# Side-chain swaps in a minibinder against an aminomethyltransferase C-terminal domain

A surface that mixes charged side chains with small nonpolar patches poses two problems: a binder must cover the patches closely and also compensate the charges it shields from water. The site on this aminomethyltransferase C-terminal domain-containing protein from Gammaproteobacteria is such a surface, built from strands and loops. All structures and rankings here came from computation, and no affinity was measured.

Target sequence: MARKQTRKLVGFKLDAKSARPLEGHIVLSSSTQADCAITGNVTSCEYSSTLGANIGMAFVGIEQHDVGTKFPIRVDHGEVVMAEVVNLPFYDADNARQEVL

Starting 80-residue binder: GRRRFIHVVKASPENEAKARQIAEEARREYGAILVSITRVSEDTLELVFEFASVNEAFDLVQDLGPDPDFEVLDMEPVRR

Co-folded model of the target and the binder:
Amino acid sequence: MARKQTRKLVGFKLDAKSARPLEGHIVLSSSTQADCAITGNVTSCEYSSTLGANIGMAFVGIEQHDVGTKFPIRVDHGEVVMAEVVNLPFYDADNARQEVL
Amino acid sequence: GRRRFIHVVKASPENEAKARQIAEEARREYGAILVSITRVSEDTLELVFEFASVNEAFDLVQDLGPDPDFEVLDMEPVRR
């Protein structure tokens, strides 16, 4: 049995008004603070004027990876923002624009 | 560029020496450089490490996750 938790790299979106995560902010198992576990981390996030949203890439836990799943990210000052898993590519059939950093 | 991350860990004073062992293991496994160890409460340490990338910083979180004496509570990027 592998000791590391298996994680999935996903694309995500956040509301444009949401605090924007940085590379290294953590993904949590639950938005409540009690008993939450660290399940992943953000690898990138930028504002997309085309989509009117913040979009990014993150490793998430296995149970968090399905498209449409919402997952919490802890950002600065203890704030938690809720991201949603989206399909790649972010824009159209051209997958090249959404490469993992 | 190398990046700095703060690993916030639960470690009682009796387990504090373990922090230096973990720093040496992180150096050996990931090339991590321990920048500082700061006790911020009775049971909490902040370990500042410098890593080549976020991937190694998170690998350390996973390596420490199951340890009952040295639980990782948080990881934060240091803004620079």

The binder met the target mainly through helix 2 and strand 4. Each mutant was made from, and compared with, the baseline, meaning the best design so far. Swap positions always refer to the binder.

## V to Y at position 61, L to Y at position 73

With both tyrosines, the mutant ranked far worse and had no reliable pose. Binder V61, in helix 2, had packed on target I38, while L73, in strand 4, had formed a backbone hydrogen bond to target R74. Tyrosine retains the same backbone groups, so added bulk was a plausible cause.

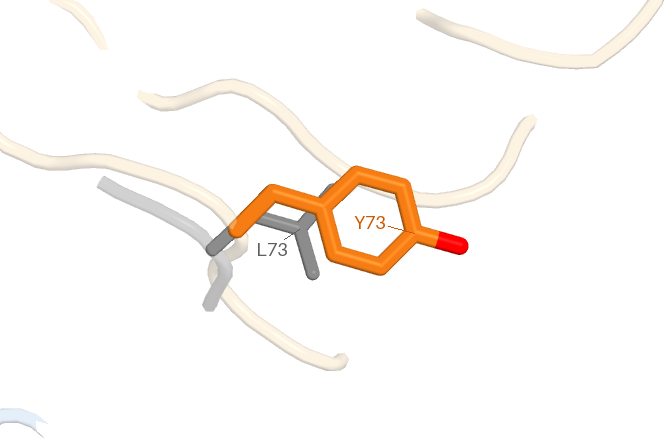
L to Y at position 73 on the baseline pose, with the old side chain gray and the new orange; target residues, blue elsewhere, are too distant to appear. Dashes in these pictures mark polar contacts in a single prediction; some don't hold up in repeat predictions, and the text doesn't count them.

## R to L at position 3, D to A at position 59

Removing these charges was predicted to diminish binding greatly. Binder R3, in strand 1, had formed a salt bridge with target E23, and binder D59, in helix 2, another with target K4. Neither nonpolar replacement can form an ion pair, and the complex could not be modelled with confidence.

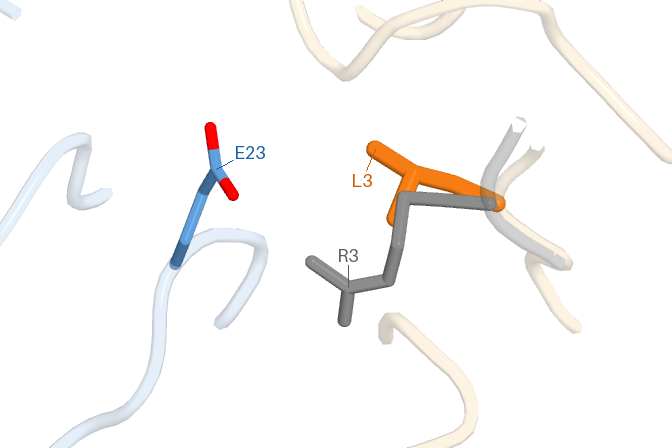
R to L at position 3 on the baseline pose, with target E23.

## F to Y at position 58, D to I at position 74

This pair ranked worse, leaving the binder's placement uncertain. Binder F58, in helix 2, had lain against target R7, I38, G40 and N41, where an added hydroxyl may have fitted poorly. Isoleucine at 74, in strand 4, also removed the acid that had paired with target R74.

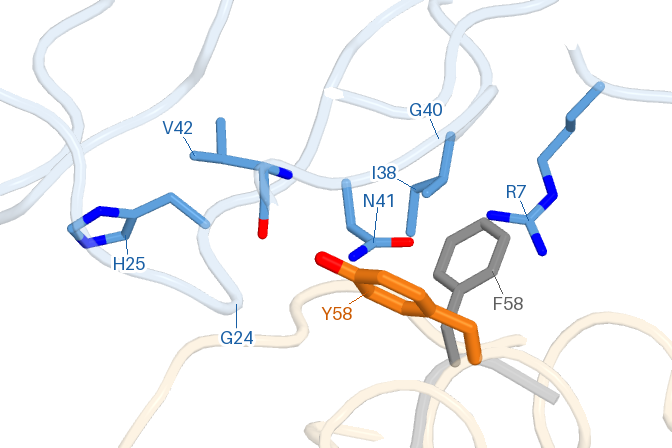
F to Y at position 58 on the baseline pose, with target R7, G24, H25, I38, G40, N41 and V42.

## N to A at position 55, V to K at position 72, R to L at position 79

Together, these swaps ranked far worse and gave no dependable pose. Binder N55 had lacked steady target contacts, V72 had grazed target I38, and R79, in the terminal loop, had packed on target L22 and paired with target D76. Losing that pair or placing a charge beside I38 could each have been costly.

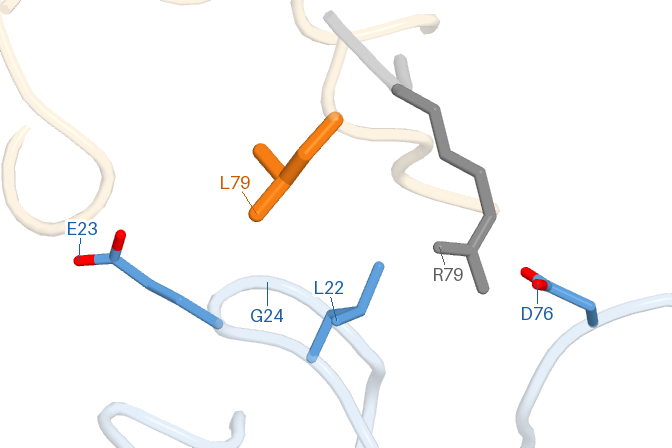
R to L at position 79 on the baseline pose, with target L22, E23, G24 and D76.

## V to N at position 54, D to E at position 74, M to V at position 75

The triple mutant ranked worse and docked differently. Binder V54, in helix 2, had packed on target E23, whereas N54 hydrogen-bonded to the backbone of target Q33. Binder E74 kept its charge but lost target R74 and only brushed R7. Position 75 left target G24 and I26 for packing and a backbone hydrogen bond with I38. The new contacts apparently did not repay those lost.

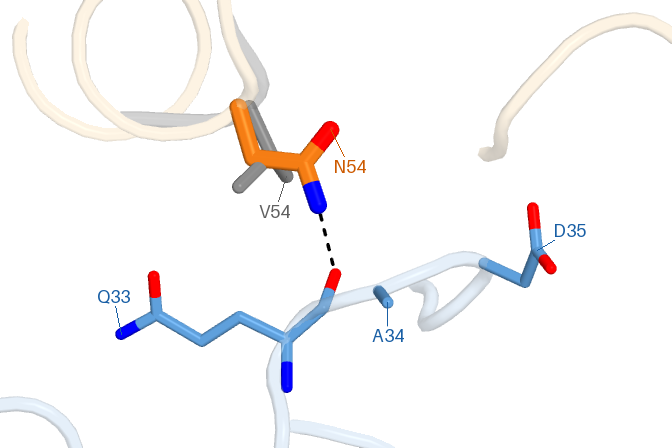
V to N at position 54, with the old binder overlaid on the new pose near target Q33, A34 and D35.

## R to K at position 3, P to I at position 77

These swaps were predicted to diminish binding, and no pose was trustworthy. Lysine preserved the charge that had paired with target E23, though with different reach. Binder P77, in strand 4, had rested on target L22, G24 and H25, and branched isoleucine may have matched that surface less well than the compact ring.

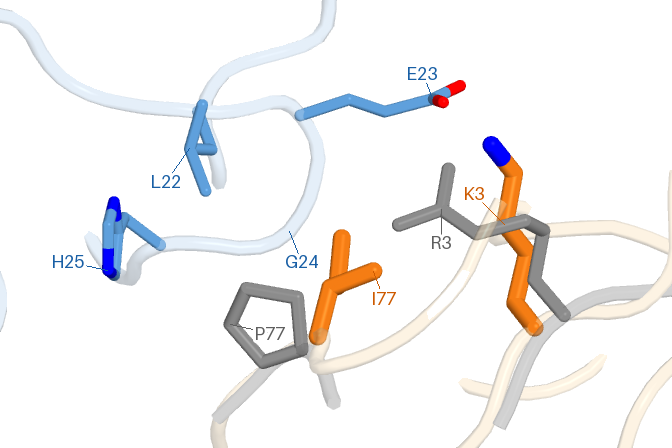
R to K at position 3 and P to I at position 77 on the baseline pose, with target L22, E23, G24 and H25.

## F to Y at position 5, F to L at position 70

The double mutant ranked better and became the baseline. Binder Y5, in strand 1, only skimmed target E23 and G24, as F5 had, and loop position 70 had no steady target contact before or after. Elsewhere, binder V72 packed more fully on target I38, while binder R3 lost its salt bridge to target E23. These contacts did not clearly explain the gain.

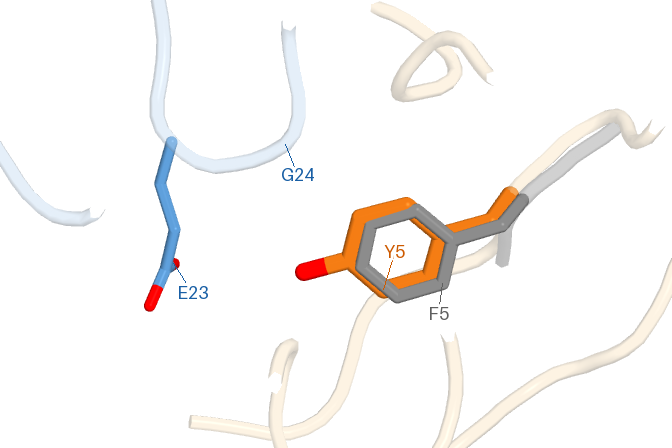
F to Y at position 5, with target E23 and G24.

## R to F at position 3, Q to D at position 62

A far worse ranking followed these swaps, with no credible pose. Binder R3 had by now only grazed target L22 and E23, and Q62, in helix 2, had packed on target K4. Although aspartate might seem to suit a lysine, it is shorter than glutamine, and phenylalanine removed a positive charge near E23.

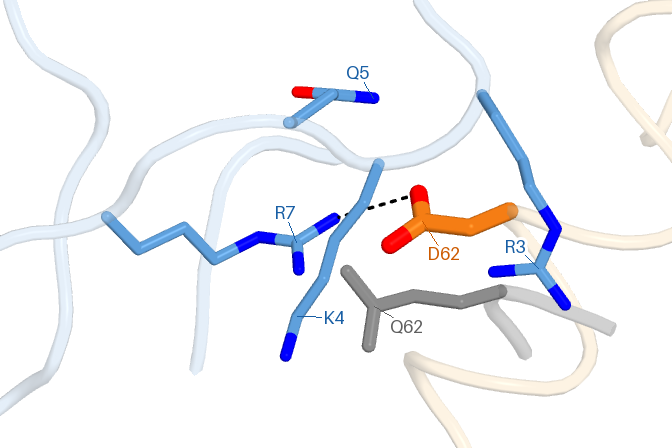
Q to D at position 62, with target R3, K4, Q5 and R7.

## Y to T at position 5, F to Q at position 58, P to T at position 77

With three rings replaced, the mutant ranked far worse and lacked a settled pose. Binder Y5 had bordered target E23 and G24, F58 had covered the patch around target R7 and I38, and P77 had lain on target L22, G24 and H25. The neutral polar replacements probably gave up packing without compensation.

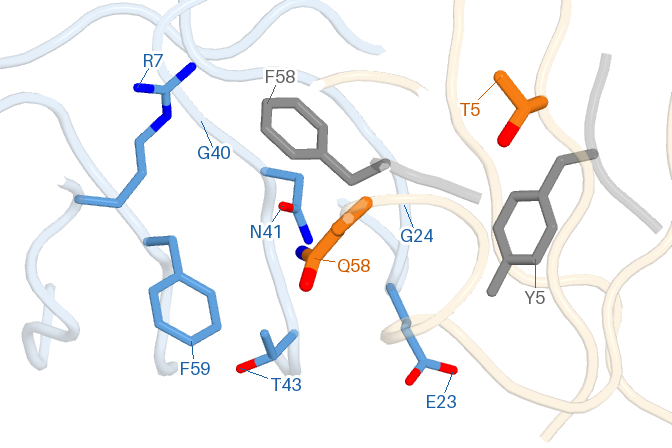
Y to T at position 5 and F to Q at position 58 on the baseline pose, with target R7, E23, G24, G40, N41, T43 and F59.

## F to T at position 58, D to W at position 63

This helix 2 pair was predicted to diminish binding sharply, and docking was unreliable. Threonine offered neither the coverage of binder F58 nor a charge to complement target R7. Binder D63 had made no steady target contact, but tryptophan removed an acid from a helix facing basic target residues.

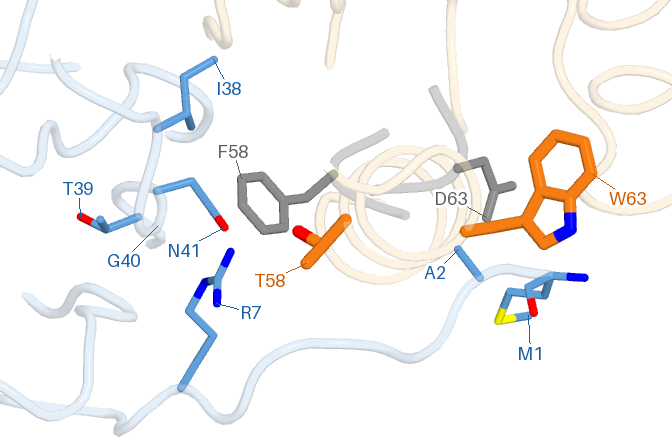
F to T at position 58 and D to W at position 63 on the baseline pose, with target M1, A2, R7, I38, T39, G40 and N41.

## V to Y at position 54, N to T at position 55

Changing these neighbours ranked far worse and left the pose in doubt. Binder V54 had packed on target E23, and N55 had lightly touched target F59. Tyrosine may have been too large for the space, and β-branched threonine generally suits helices poorly.

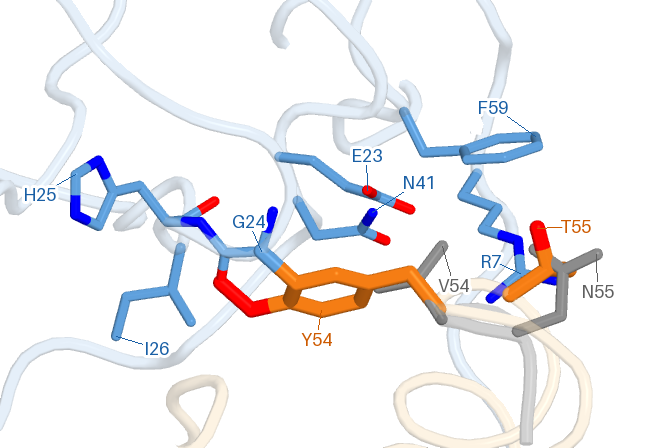
V to Y at position 54 and N to T at position 55, with target R7, E23, G24, H25, I26, N41 and F59.

## Y to L at position 5, P to D at position 77

The mutant ranked worse and adopted another pose, in which neither new residue held a steady target contact. Binder Y5 had been at the edge of target E23 and G24, and P77 had covered target L22, G24 and H25. Aspartate was probably ill suited to a patch bordered by target acids.

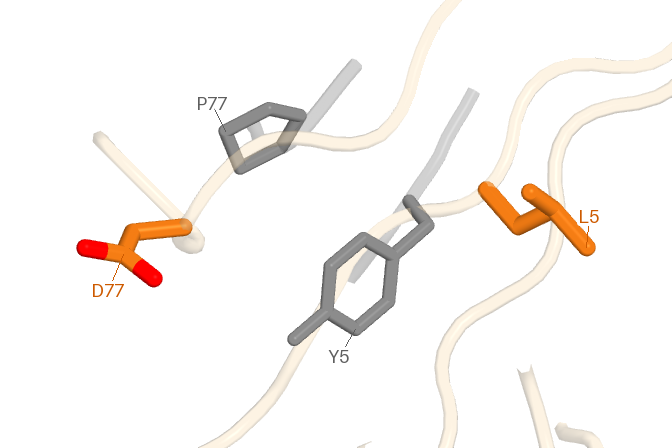
Y to L at position 5 and P to D at position 77, with the old binder overlaid on the new pose and no target residue in range.

## V to G at position 54, M to A at position 75

Shortening both side chains ranked far worse, with no convincing pose. Glycine removed the group that had packed on target E23 and may have loosened helix 2. Alanine was probably too short to replace binder M75 against target G24 and I26.

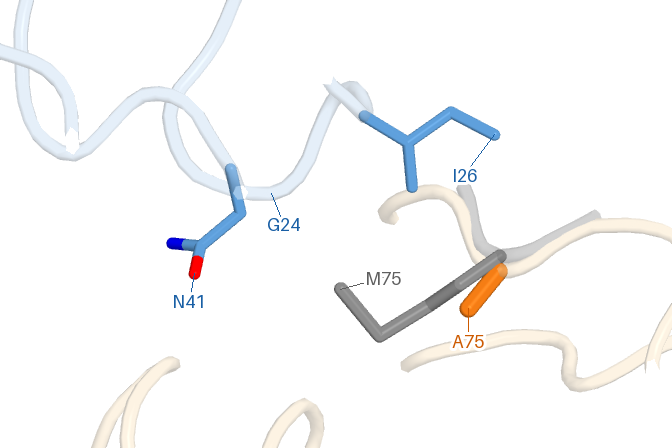
M to A at position 75 on the baseline pose, with target G24, I26 and N41.

## R to H at position 3, E to R at position 29

Here the prediction was for greatly diminished binding, in a different pose. Binder H3 lost the light contact that R3 had made with target L22 and E23, and position 29, in helix 1, had no steady contact in either design. These small local changes did not account for so large a drop.

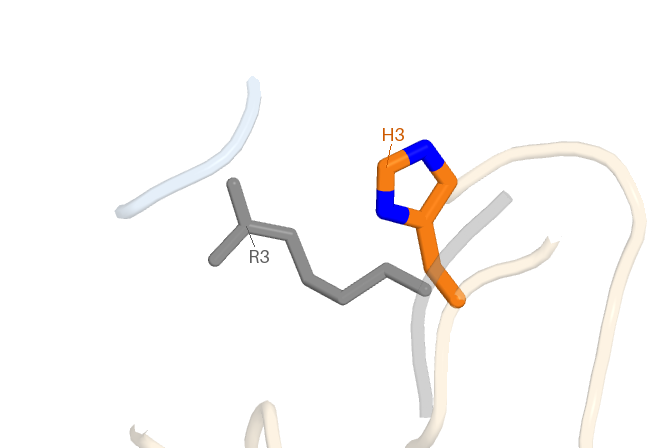
R to H at position 3, with the old binder overlaid on the new pose and no target residue nearby.

## P to V at position 66, M to Y at position 75

This combination ranked far worse and could not be docked reliably. Binder P66 had made no steady target contact but may have shaped its loop. At 75, a rigid ring may have fitted target G24 and I26 less well than flexible methionine.

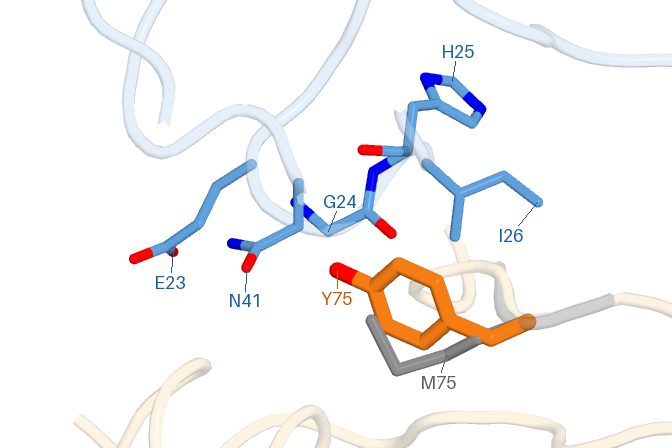
M to Y at position 75 on the baseline pose, with target E23, G24, H25, I26 and N41.

## V to A at position 72, E to R at position 76

These strand 4 swaps were predicted to boost binding, and both entered the baseline. Binder E76 had sat near the like charge of target D76, whereas R76 lightly touched target G24, H25 and D76. Binder Y5 also gained a hydrogen bond to target E23. Since A72 retained only slight contact with target I38, relief of repulsion was a plausible explanation, though it was not tested alone.

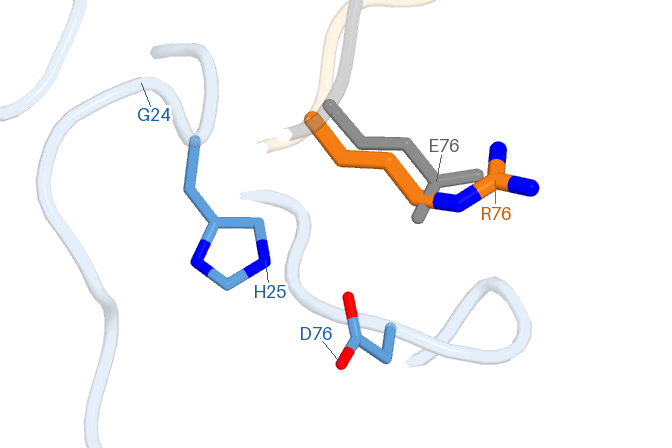
E to R at position 76, with target G24, H25 and D76.

## F to D at position 58, D to M at position 59, A to I at position 72

The three swaps ranked better and were kept. Binder D58 gave up the ring's packing on target I38, G40 and N41, but stayed against target R7 and formed a salt bridge with it, which Y, Q and T could not offer. Binder I72 restored packing on target I38, and Q62 gained contact with target R7. Position 59 had no steady contact just before or after the swap. The individual contributions remained unresolved.

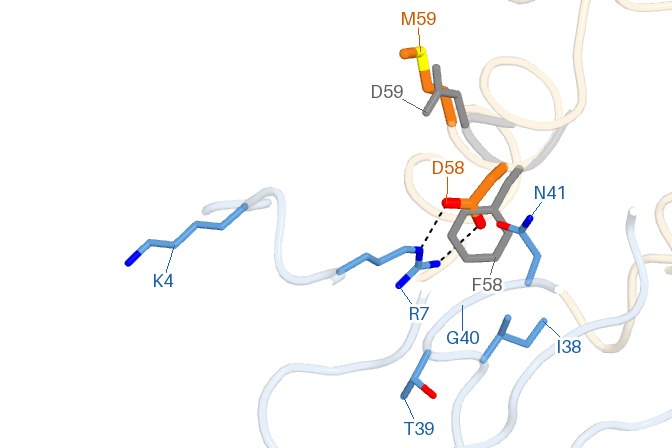
F to D at position 58 and D to M at position 59, with target K4, R7, I38, T39, G40 and N41.

## The final design

This last mutant was the overall best, ranking far better than the start with a confidently predicted interface. It carried Y5, D58, M59, L70, I72 and R76.

Final sequence: GRRRYIHVVKASPENEAKARQIAEEARREYGAILVSITRVSEDTLELVFEFASVNEADMLVQDLGPDPDLEILDMRPVRR

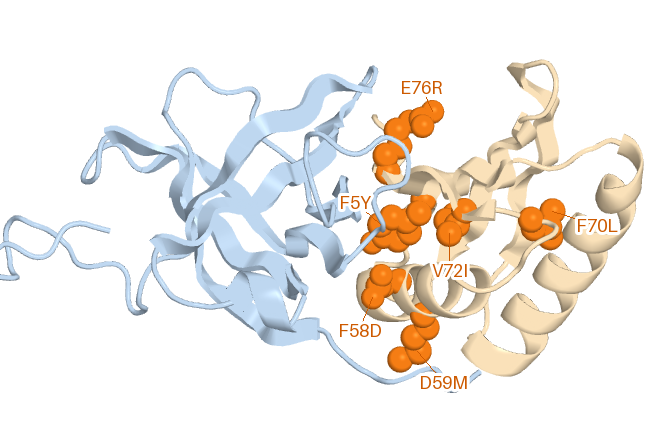
The final complex, with the target pale blue, the binder pale orange and side chains that differ from the start as orange spheres.

## What the target wanted from a binder

The predictions favored complementary charges around closely fitted nonpolar contacts. In the final model, the binder acids D58, D63 and D74 paired with target R7, R3 and R74, respectively, while binder R3 and R79 paired with target E23 and D76. Binder Y5 hydrogen-bonded to target E23, Q62 packed on target R7, and the L73 backbone bonded to target R74.

For packing, they favored medium-sized aliphatic residues and proline: binder V61 and I72 on target I38, V54 on target E23, flexible M75 on target G24 and I26, and P77 on target L22, G24 and H25.

They argued against tyrosine at 54, 61 or 75, truncation at 54 or 75, neutral polar residues at 58, an acid near target D76, and replacing binder R3, D74 or P77. Because every mutant combined swaps, these preferences remained inferences about individual positions.